# Mutating an antibody against an Oligella DUF4298 protein

The target is a DUF4298 domain-containing protein from Oligella, or possibly one domain of it.

Target sequence: MEQQFKHIKQMEHILNQMNELMETLRTTHAQWAEVQADYDALVSYYGSAQWHADNEAYDRGELPKDLPCGVLSEDAVFNLIAEQQAVAVEFVKLGAEILSK

Starting antibody Fv, with heavy (HC) and light (LC) chains each numbered sequentially: VH: EVQLQESGPSLVKPSQTLSLTCSVTGDSITSAVWSWIRKFPGNKLEYMGYITYSGSTLYHPSLKSRISITRDTSKNQYYLQLNSVTTEDTATYYCARSPLRYWGQGTSVTVSS VL: DIVLTQSPATLSVTPGDSVSLSCRASQSVSDHLHWYQQKSHESPRLLIKYVSTLESGIPSRFSGSGSGTDFTLSINSVETEDFGMYFCQQFQSLRLTFGGGTKLEIK

Modelled complex:
């Protein structure tokens, strides 16, 4: 009896996994969209006059000893920009595949 | 302290696949974005694409169907694969850490029968 | 892609001359522009970062200026070791592009 209906349990499990994934993606997408203004501010800061002035202050030893300043590195913000672009391209590719079927 | 070194064949026949290795020392490839650039005869430089610290890639659209950039974090190496090469792919190939302060020495590749 | 146009293509000078090399972008690249020197059989060497900041170890006779779309590399009193190729490169776009280069050669 239970063996002839094992496929229903298997399909129900897949349905539940897909529903959980869709909820996670919707939540993450909303967070990603919401942070874009802060991201734009970070990109504008990188390589700006203020960013250069802050690097000069770092070089003169003027920053507080315990201030995290990884944002002043020459490549940390660039690396983030590259990562966001590459991830966005992968989502476009997956979206196109799903919609074309 | 960061050093990059290209290795691979110097001669590849048309229609074959060009495969190059970049060996990185002095830093982890999971800490930055790593690129491939090539210089054609006549001194034109072309940015081919990159692999990010998380392993995501982006390729120049003109190469999109032929290029693959991959990595092996346990060996601290990343790779270029360029399929279906022609004589127009003859160039010096460089690996580099973006935004392009650290470059390898370059490796000359000739595509010829 | 952002097109970088360098001029002149070739610049013939005598050591001791002062020169300026031009790089013009098809759209604004803000301050995200580097200058490289490449001598025969060598990899590119970073000279100027972020338009005007001298890379460590580069002689003070090199300087950079400009913003947005128009950029200049200047060499005050060219020395024999300065002959070679010069490239500008933008990183405002993740599709990094290079200028076509200026060859600095002895007259």
């Amino acid at each position: 009896m239970e063996q002839q209906f094992k496929h229903i349990k298997q399909m129900e499990h897949i349905l539940n996994q897909m529903n959980e994934l869709m909820e996670t993606l919707r939540t993450t997408h909303a967070q990603w969209a919401e942070v874009q203004a802060d991201y734009d501010a970070l990109v504008s800061y990188y390589g700006s006059a203020q960013w250069h002035a802050d690097n000069e202050a770092y070089d003169r030893g003027e920053l507080p000893k315990d201030l995290p300043c990884g944002v002043l590195s020459e490549d940390a913000v660039f690396n983030l920009i590259a990562e966001q672009q590459a991830v966005a391209v992968e989502f476009v590719k997956l979206g196109a595949e799903i919609l074309s079927k | 302290e960061v050093q990059l070194q290209e290795s691979g064949p110097s001669l590849v026949k048309p229609s074959q696949t060009l495969s190059l290795t970049c060996s990185v020392t002095g830093d982890s490839i999971t800490s930055a974005v790593w690129s491939w650039i090539r210089k054609f005869p006549g001194n034109k430089l072309e940015y081919m694409g990159y692999i990010t610290y998380s392993g995501s890639t982006l390729y120049h659209p003109s190469l999109k169907s032929r290029i693959s950039i991959t990595r092996d974090t346990s060996k601290n190496q990343y790779y270029l694969q360029l399929n279906s090469v022609t004589t127009e792919d003859t160039a010096t190939y460089y690996c580099a850490r973006s935004p392009l302060r650290y470059w390898g020495q370059g490796t000359s590749v000739t595509v010829s029968s | 892609d952002i097109v970088l146009t360098q001029s002149p293509a070739t610049l013939s000078v005598t050591p001791g001359d002062s020169v300026s090399l031009s790089c013009r972008a098809s759209q604004s690249v803000s301050d995200h522009l580097h200058w490289y020197q490449q001598k025969s059989h060598e990899s590119p060497r970073l000279l100027i970062k972020y338009v005007s900041t001298l890379e460590s170890g580069i002689p003070s006779r090199f300087s950079g200026s400009g913003s947005g779309t128009d950029f200049t590399l200047s060499i005050n009193s060219v020395e024999t070791e300065d002959f070679g190729m010069y490239f500008c490169q933008q990183f405002q776009s993740l599709r990094l592009t290079f200028g076509g280069g200026t060859k600095l050669e002895i007259k």

All structures and effects described here were computed rather than measured, and real binding may differ.

## Step 1: HC S54D

HC S54D was predicted to weaken binding. In the starting design, this CDR-H2 serine formed a hydrogen bond with target E83. The variant could not be placed reliably, but aspartate would swap a hydrogen bond donor for a negative charge beside a glutamate, a likely source of repulsion.

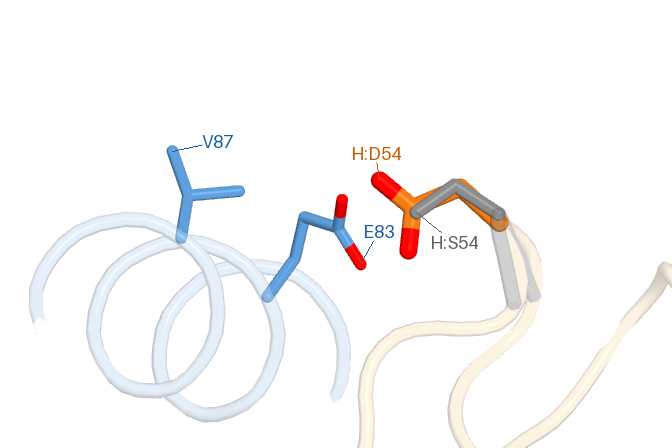
HC S54D overlaid on the earlier design's pose near target E83 and V87, with the old side chain gray, the new one orange and target residues blue. Dashes in these pictures mark polar contacts in a single prediction; the description keeps to bonds found in a majority of the models.

## Step 2: HC L58D

Predicted affinity held about steady with HC L58D, and the mutation was not kept. The leucine, also in CDR-H2, had rested against target Q85. Aspartate offers less nonpolar surface, but the variant's pose was too uncertain to show why that made so little difference.

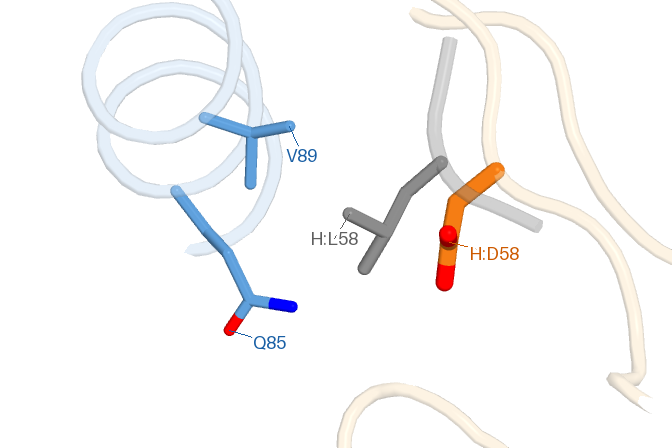
HC L58D with target Q85 and V89.

## Step 3: LC F91Y

LC F91Y was predicted to be harmless. The CDR-L3 phenylalanine lay against target F78, and tyrosine preserved that aromatic contact while also reaching target Y46. Elsewhere, HC L58 picked up target A86. The added contacts brought no clear advantage, so phenylalanine stayed.

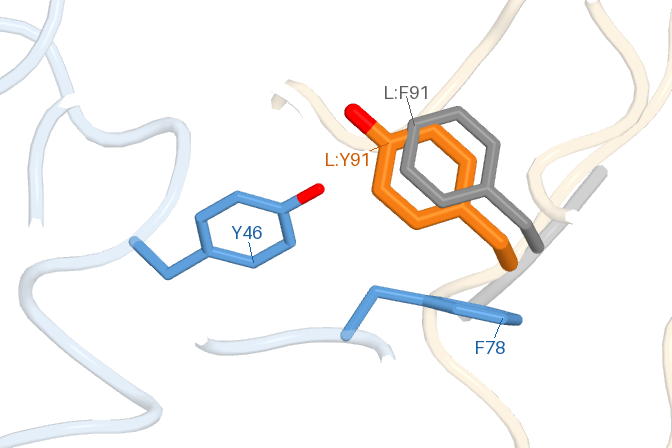
LC F91Y with target Y46 and F78.

## Step 4: HC V33A

With HC V33A, predicted affinity decreased. The CDR-H1 valine had sat against target N79. No dependable pose emerged for alanine, though removing valine's methyl branches plausibly left a gap against the target helix.

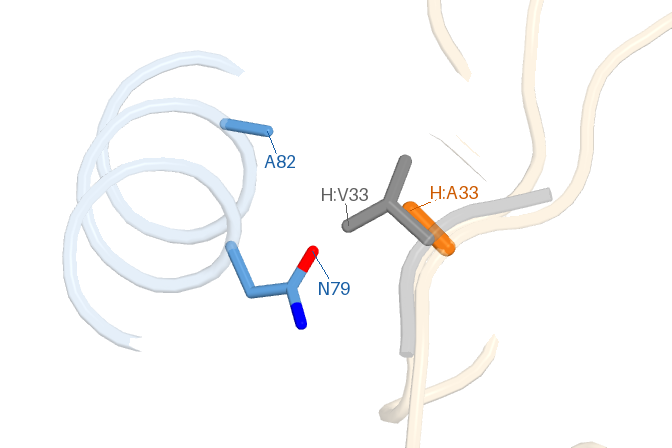
HC V33A with target N79 and A82.

## Step 5: HC T57L

HC T57L left predicted binding about the same and was set aside. Threonine at this CDR-H2 position only grazed target A86, and leucine only grazed A86 and E90. HC S56 gained a hydrogen bond to target E83 and HC L58 met A86, while LC L94 lost contact with target F78, I81 and A82. These shifts may have canceled out.

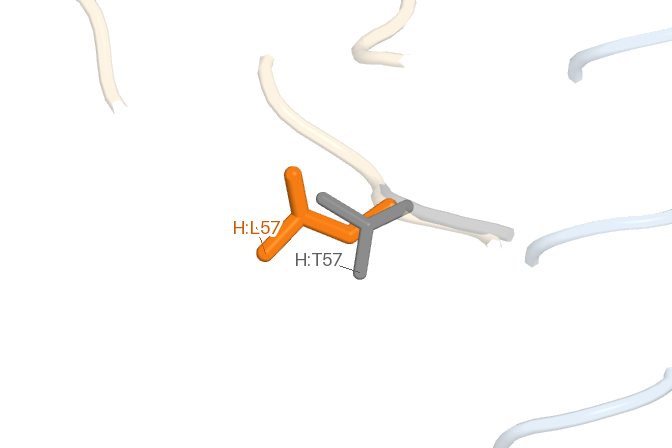
HC T57L, with no target residue close enough to be drawn.

## Step 6: HC-partnered light chain, LC H32Y

LC H32Y was predicted to be harmful. The CDR-L1 histidine had nestled against Y46 in a target loop. Tyrosine is also aromatic, but it is longer and places its polar atoms differently. It may have fitted the site poorly, although the model offered no trustworthy pose to check.

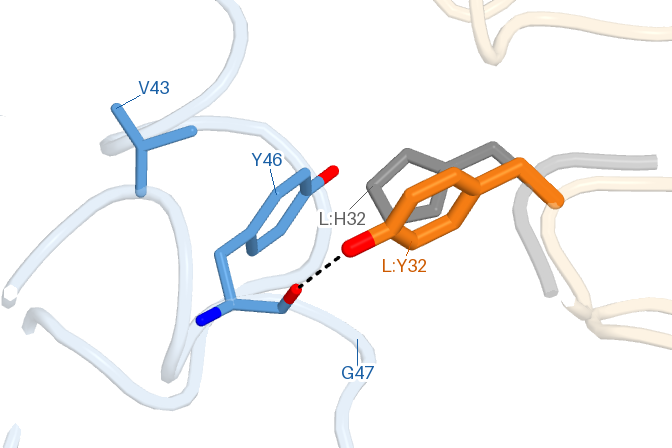
LC H32Y with target V43, Y46 and G47.

## Step 7: LC Y50E

LC Y50E made little difference to predicted affinity and was not carried forward. The CDR-L2 tyrosine had lain against target G47, W51 and H52, with hydrogen bonds to Y46 and the backbone of E74. Those contacts do not explain why glutamate was tolerated, and the variant's own placement was uncertain.

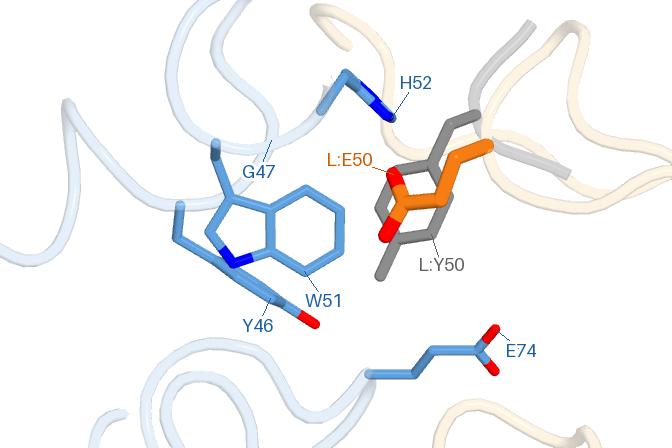
LC Y50E with target Y46, G47, W51, H52 and E74.

## Step 8: HC T52K

Predicted affinity decreased with HC T52K. In CDR-H2, threonine fitted against target A82 and E83 and hydrogen bonded to the latter. Lysine could in principle pair with that glutamate, but it may have been too long for a spot so close to the helix. The pose was too doubtful to confirm this.

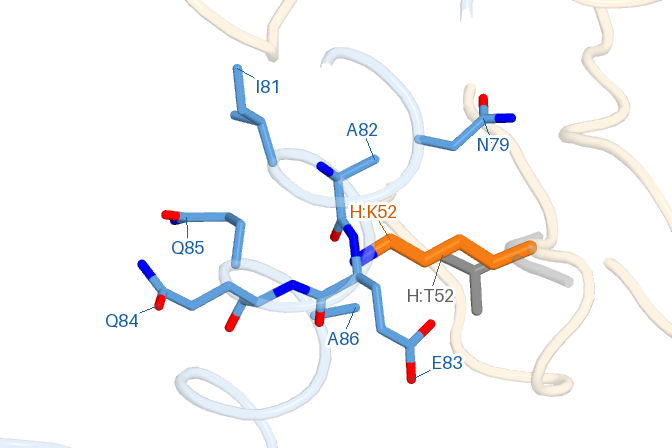
HC T52K overlaid on the earlier design's pose, with target N79 and the stretch from I81 to A86.

## Step 9: HC S56H

HC S56H was predicted to be harmless, with no gain to justify keeping it. This CDR-H2 serine only skimmed target E83, A86 and V87, so there may have been little to lose. Whether histidine made useful contacts of its own was unclear, as the model did not settle on a pose.

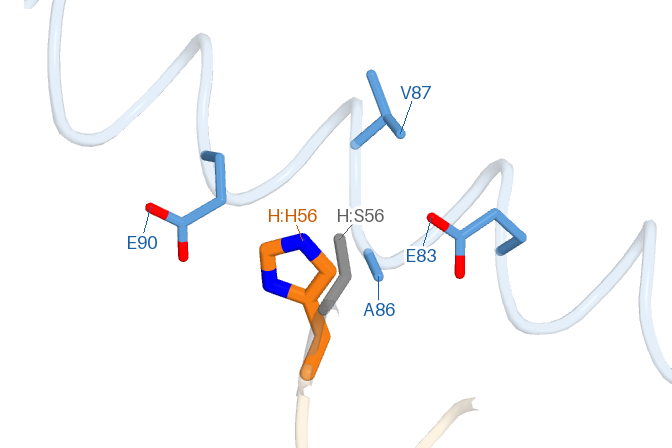
HC S56H with target E83, A86, V87 and E90.

## Step 10: HC Y50M

HC Y50M was predicted to strengthen binding, and the variant became the best design so far. The CDR-H2 tyrosine had pressed against target A82 and hydrogen bonded to its backbone. Methionine gave up that bond and only brushed target F78 and A82, but HC L58 gained contacts with A82 and A86. Replacing a rigid ring with a flexible side chain may have let the loop settle more closely onto the helix.

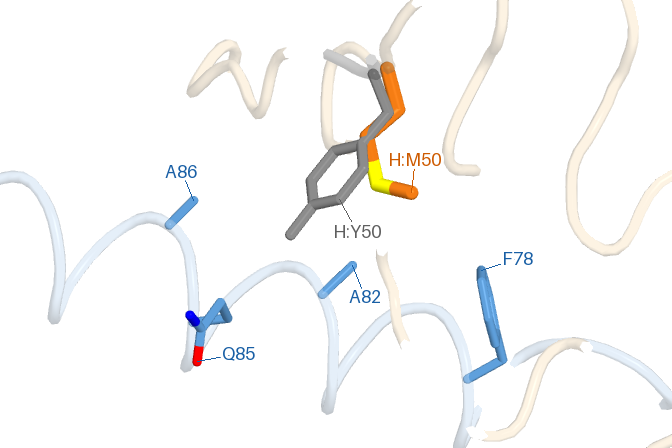
HC Y50M with target F78, A82, Q85 and A86.

## Step 11: HC R101K

Predicted affinity was essentially unchanged by HC R101K, so arginine stayed. That CDR-H3 arginine formed a salt bridge with target E74, which the shorter lysine scarcely reached. LC K49 formed a bridge to E74 instead, perhaps compensating. Meanwhile, the acidic LC E55 came close to E74, and LC H32 lost a hydrogen bond to the backbone of target Y46.

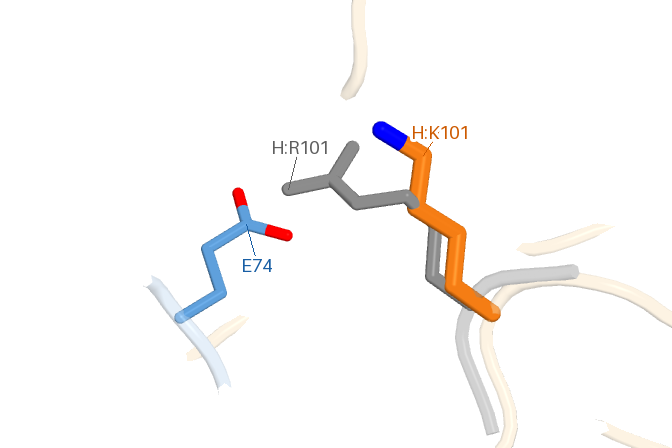
HC R101K with target E74.

## Step 12: LC H32I

LC H32I was predicted to weaken binding. In the best design so far, histidine both lay against target Y46 and hydrogen bonded to its backbone. Isoleucine's side chain cannot form that bond, and it made only glancing contact. LC Y50 gained contact with target G47 but lost its hydrogen bond to the E74 backbone. Together with step 6, this suggested that the site suits histidine's particular combination of a compact ring and polar nitrogens.

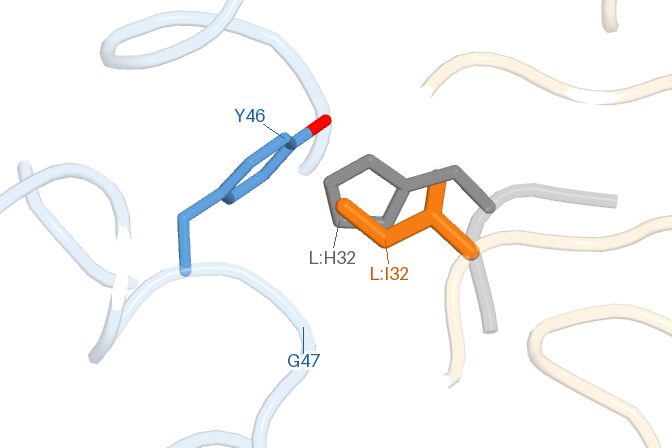
LC H32I with target Y46 and G47.

## Step 13: HC R97H

HC R97H had no clear effect on predicted binding and was dropped. The CDR-H3 arginine's salt bridge to target D75 gave way to a faint contact from the shorter, mostly uncharged histidine. LC L96 also lost contact with target F78. LC K49, however, moved against target E74 and formed a salt bridge, which may have offset the losses.

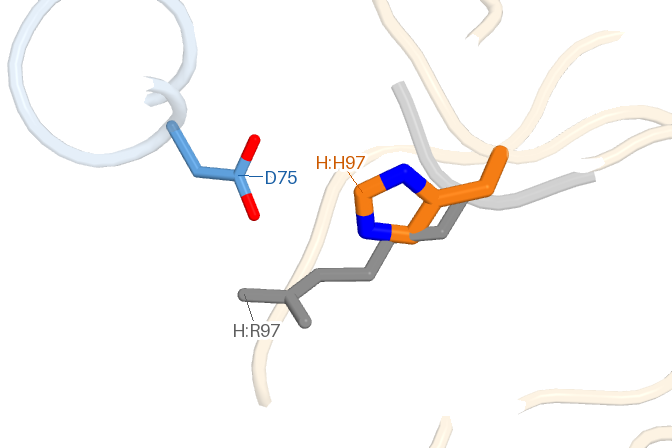
HC R97H with target D75.

## Step 14: LC T53Y

LC T53Y was predicted to be harmless but was not retained. The CDR-L2 threonine had no consistent contact with the target, whereas tyrosine reached target H52. HC V33 also gained target F78, LC Y50 gained G47, and LC K49 paired with E74.

In exchange, HC T52 fitted less closely against target E83, LC L96 left F78, and LC Y50 lost its bond to the E74 backbone. The larger ring seemed to redistribute contacts with no net benefit.

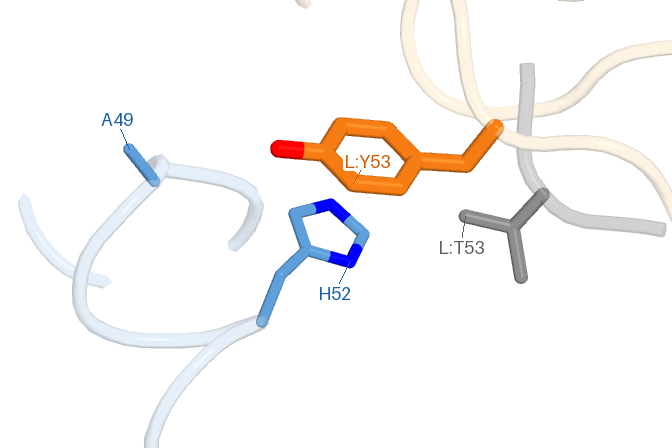
LC T53Y with target A49 and H52.

## Step 15: HC L58E

HC L58E was predicted to be harmful. By now the leucine covered target A82, Q85 and A86, while glutamate managed only a light touch on Q85. Aspartate had been tolerated in step 2, but that was before HC Y50M, when leucine contacted only Q85. The broader nonpolar contact may have made leucine costlier to replace, though the two acids also differ in length.

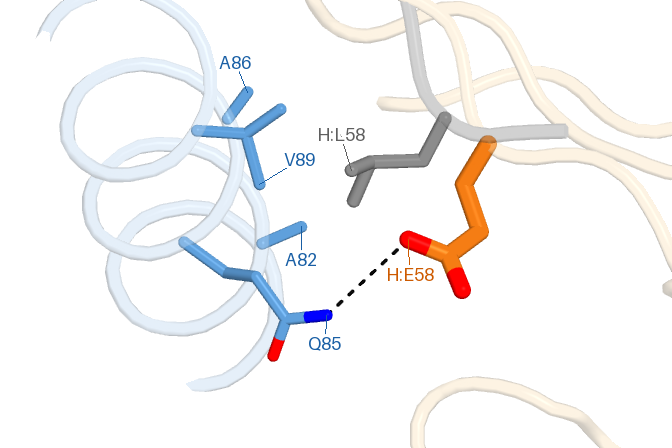
HC L58E with target A82, Q85, A86 and V89.

## Step 16: LC L94G

With LC L94G, predicted affinity increased, and the mutation joined HC Y50M in the best design so far. The CDR-L3 leucine had contacted target F78, I81, A82 and Q85, while glycine merely skirted the last three.

The gains appeared elsewhere: HC V33 reached target F78, and LC H32 met target V43 and hydrogen bonded to its backbone. HC T52 loosened against target E83, and LC Y50 lost its bond to the E74 backbone. Removing bulk, or freeing the loop's backbone, may have let the antibody seat itself better overall.

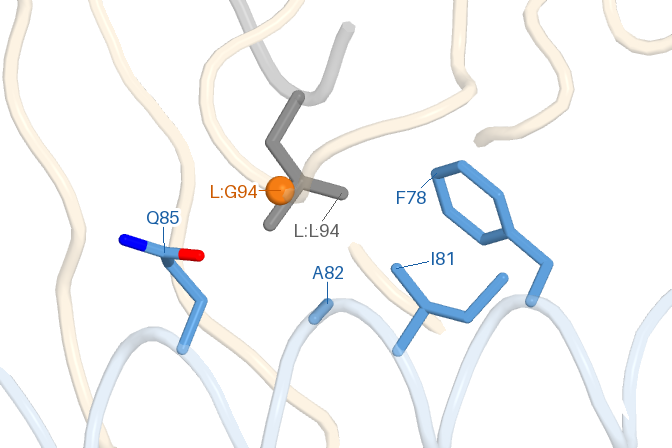
LC L94G with target F78, I81, A82 and Q85.

## Step 17: HC S56L

HC S56L was predicted to be helpful and was kept. At this stage, serine formed a hydrogen bond with target E83. Leucine traded that for contact with target A86, V87 and E90, further along the helix. Alanine and valine offer a nonpolar surface that suits leucine. Since the more polar histidine brought no gain in step 9, albeit in an earlier design, greasiness and shape probably mattered more than size alone.

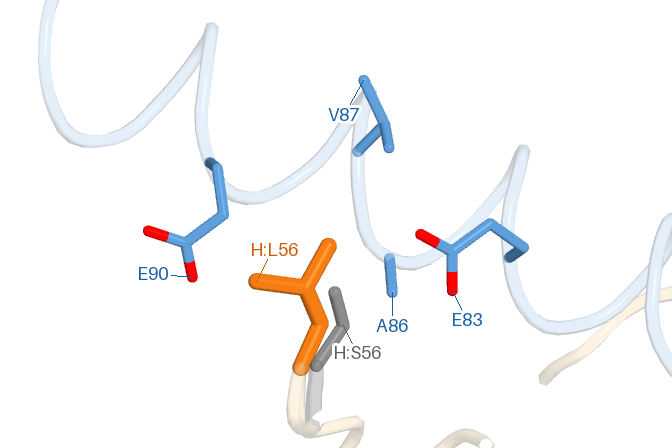
HC S56L with target E83, A86, V87 and E90.

## The final design

The best design overall combined HC Y50M, HC S56L and LC L94G. Its predicted binding was far better than that of the starting antibody, and its interface was modeled with confidence.

Final sequences: VH: EVQLQESGPSLVKPSQTLSLTCSVTGDSITSAVWSWIRKFPGNKLEYMGMITYSGLTLYHPSLKSRISITRDTSKNQYYLQLNSVTTEDTATYYCARSPLRYWGQGTSVTVSS VL: DIVLTQSPATLSVTPGDSVSLSCRASQSVSDHLHWYQQKSHESPRLLIKYVSTLESGIPSRFSGSGSGTDFTLSINSVETEDFGMYFCQQFQSGRLTFGGGTKLEIK

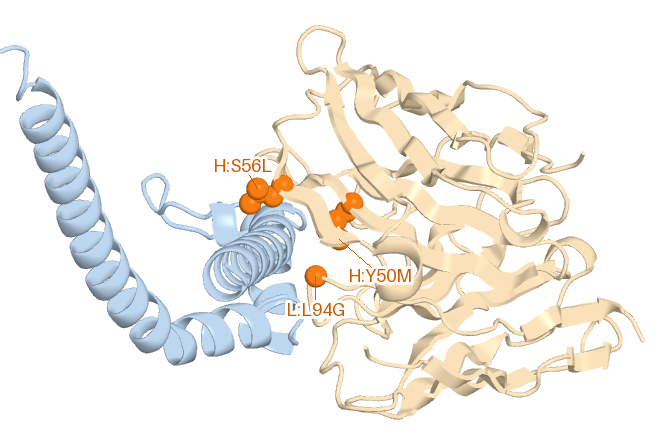
The whole final complex, with the target pale blue, the antibody pale orange and side chains that differ from the start shown as orange spheres.

## What this target wants from a binder

Along the target helix from F78 to E90, the predictions favor close nonpolar contact. In the final model, HC V33, HC S98, LC F91 and LC L96 surrounded target F78, while leucines at HC 56 and 58 covered the stretch from Q85 to E90. Less bulk was preferred at HC 50 and LC 94, where methionine and glycine apparently let other residues fit better.

At the target's acidic residues, the predictions favor small hydroxyl side chains at HC 52 and 54, bonding to E83, with HC Y53 resting alongside. HC R97 paired with target D75, and HC R101 and LC K49 with E74. Either arginine could be replaced at little predicted cost, possibly because LC K49 stepped in.

Around target V43 and Y46, the predictions favor histidine at LC 32, which supplied both a ring and hydrogen bonds to the backbone. LC Y50 spread across the neighboring surface, although its tolerance of glutamate leaves its importance uncertain.

The predictions argue against a negative charge at HC 54, a long lysine at HC 52, shrinking HC V33 to alanine, replacing LC H32 with tyrosine or isoleucine, and putting glutamate at HC 58 once its leucine is well seated.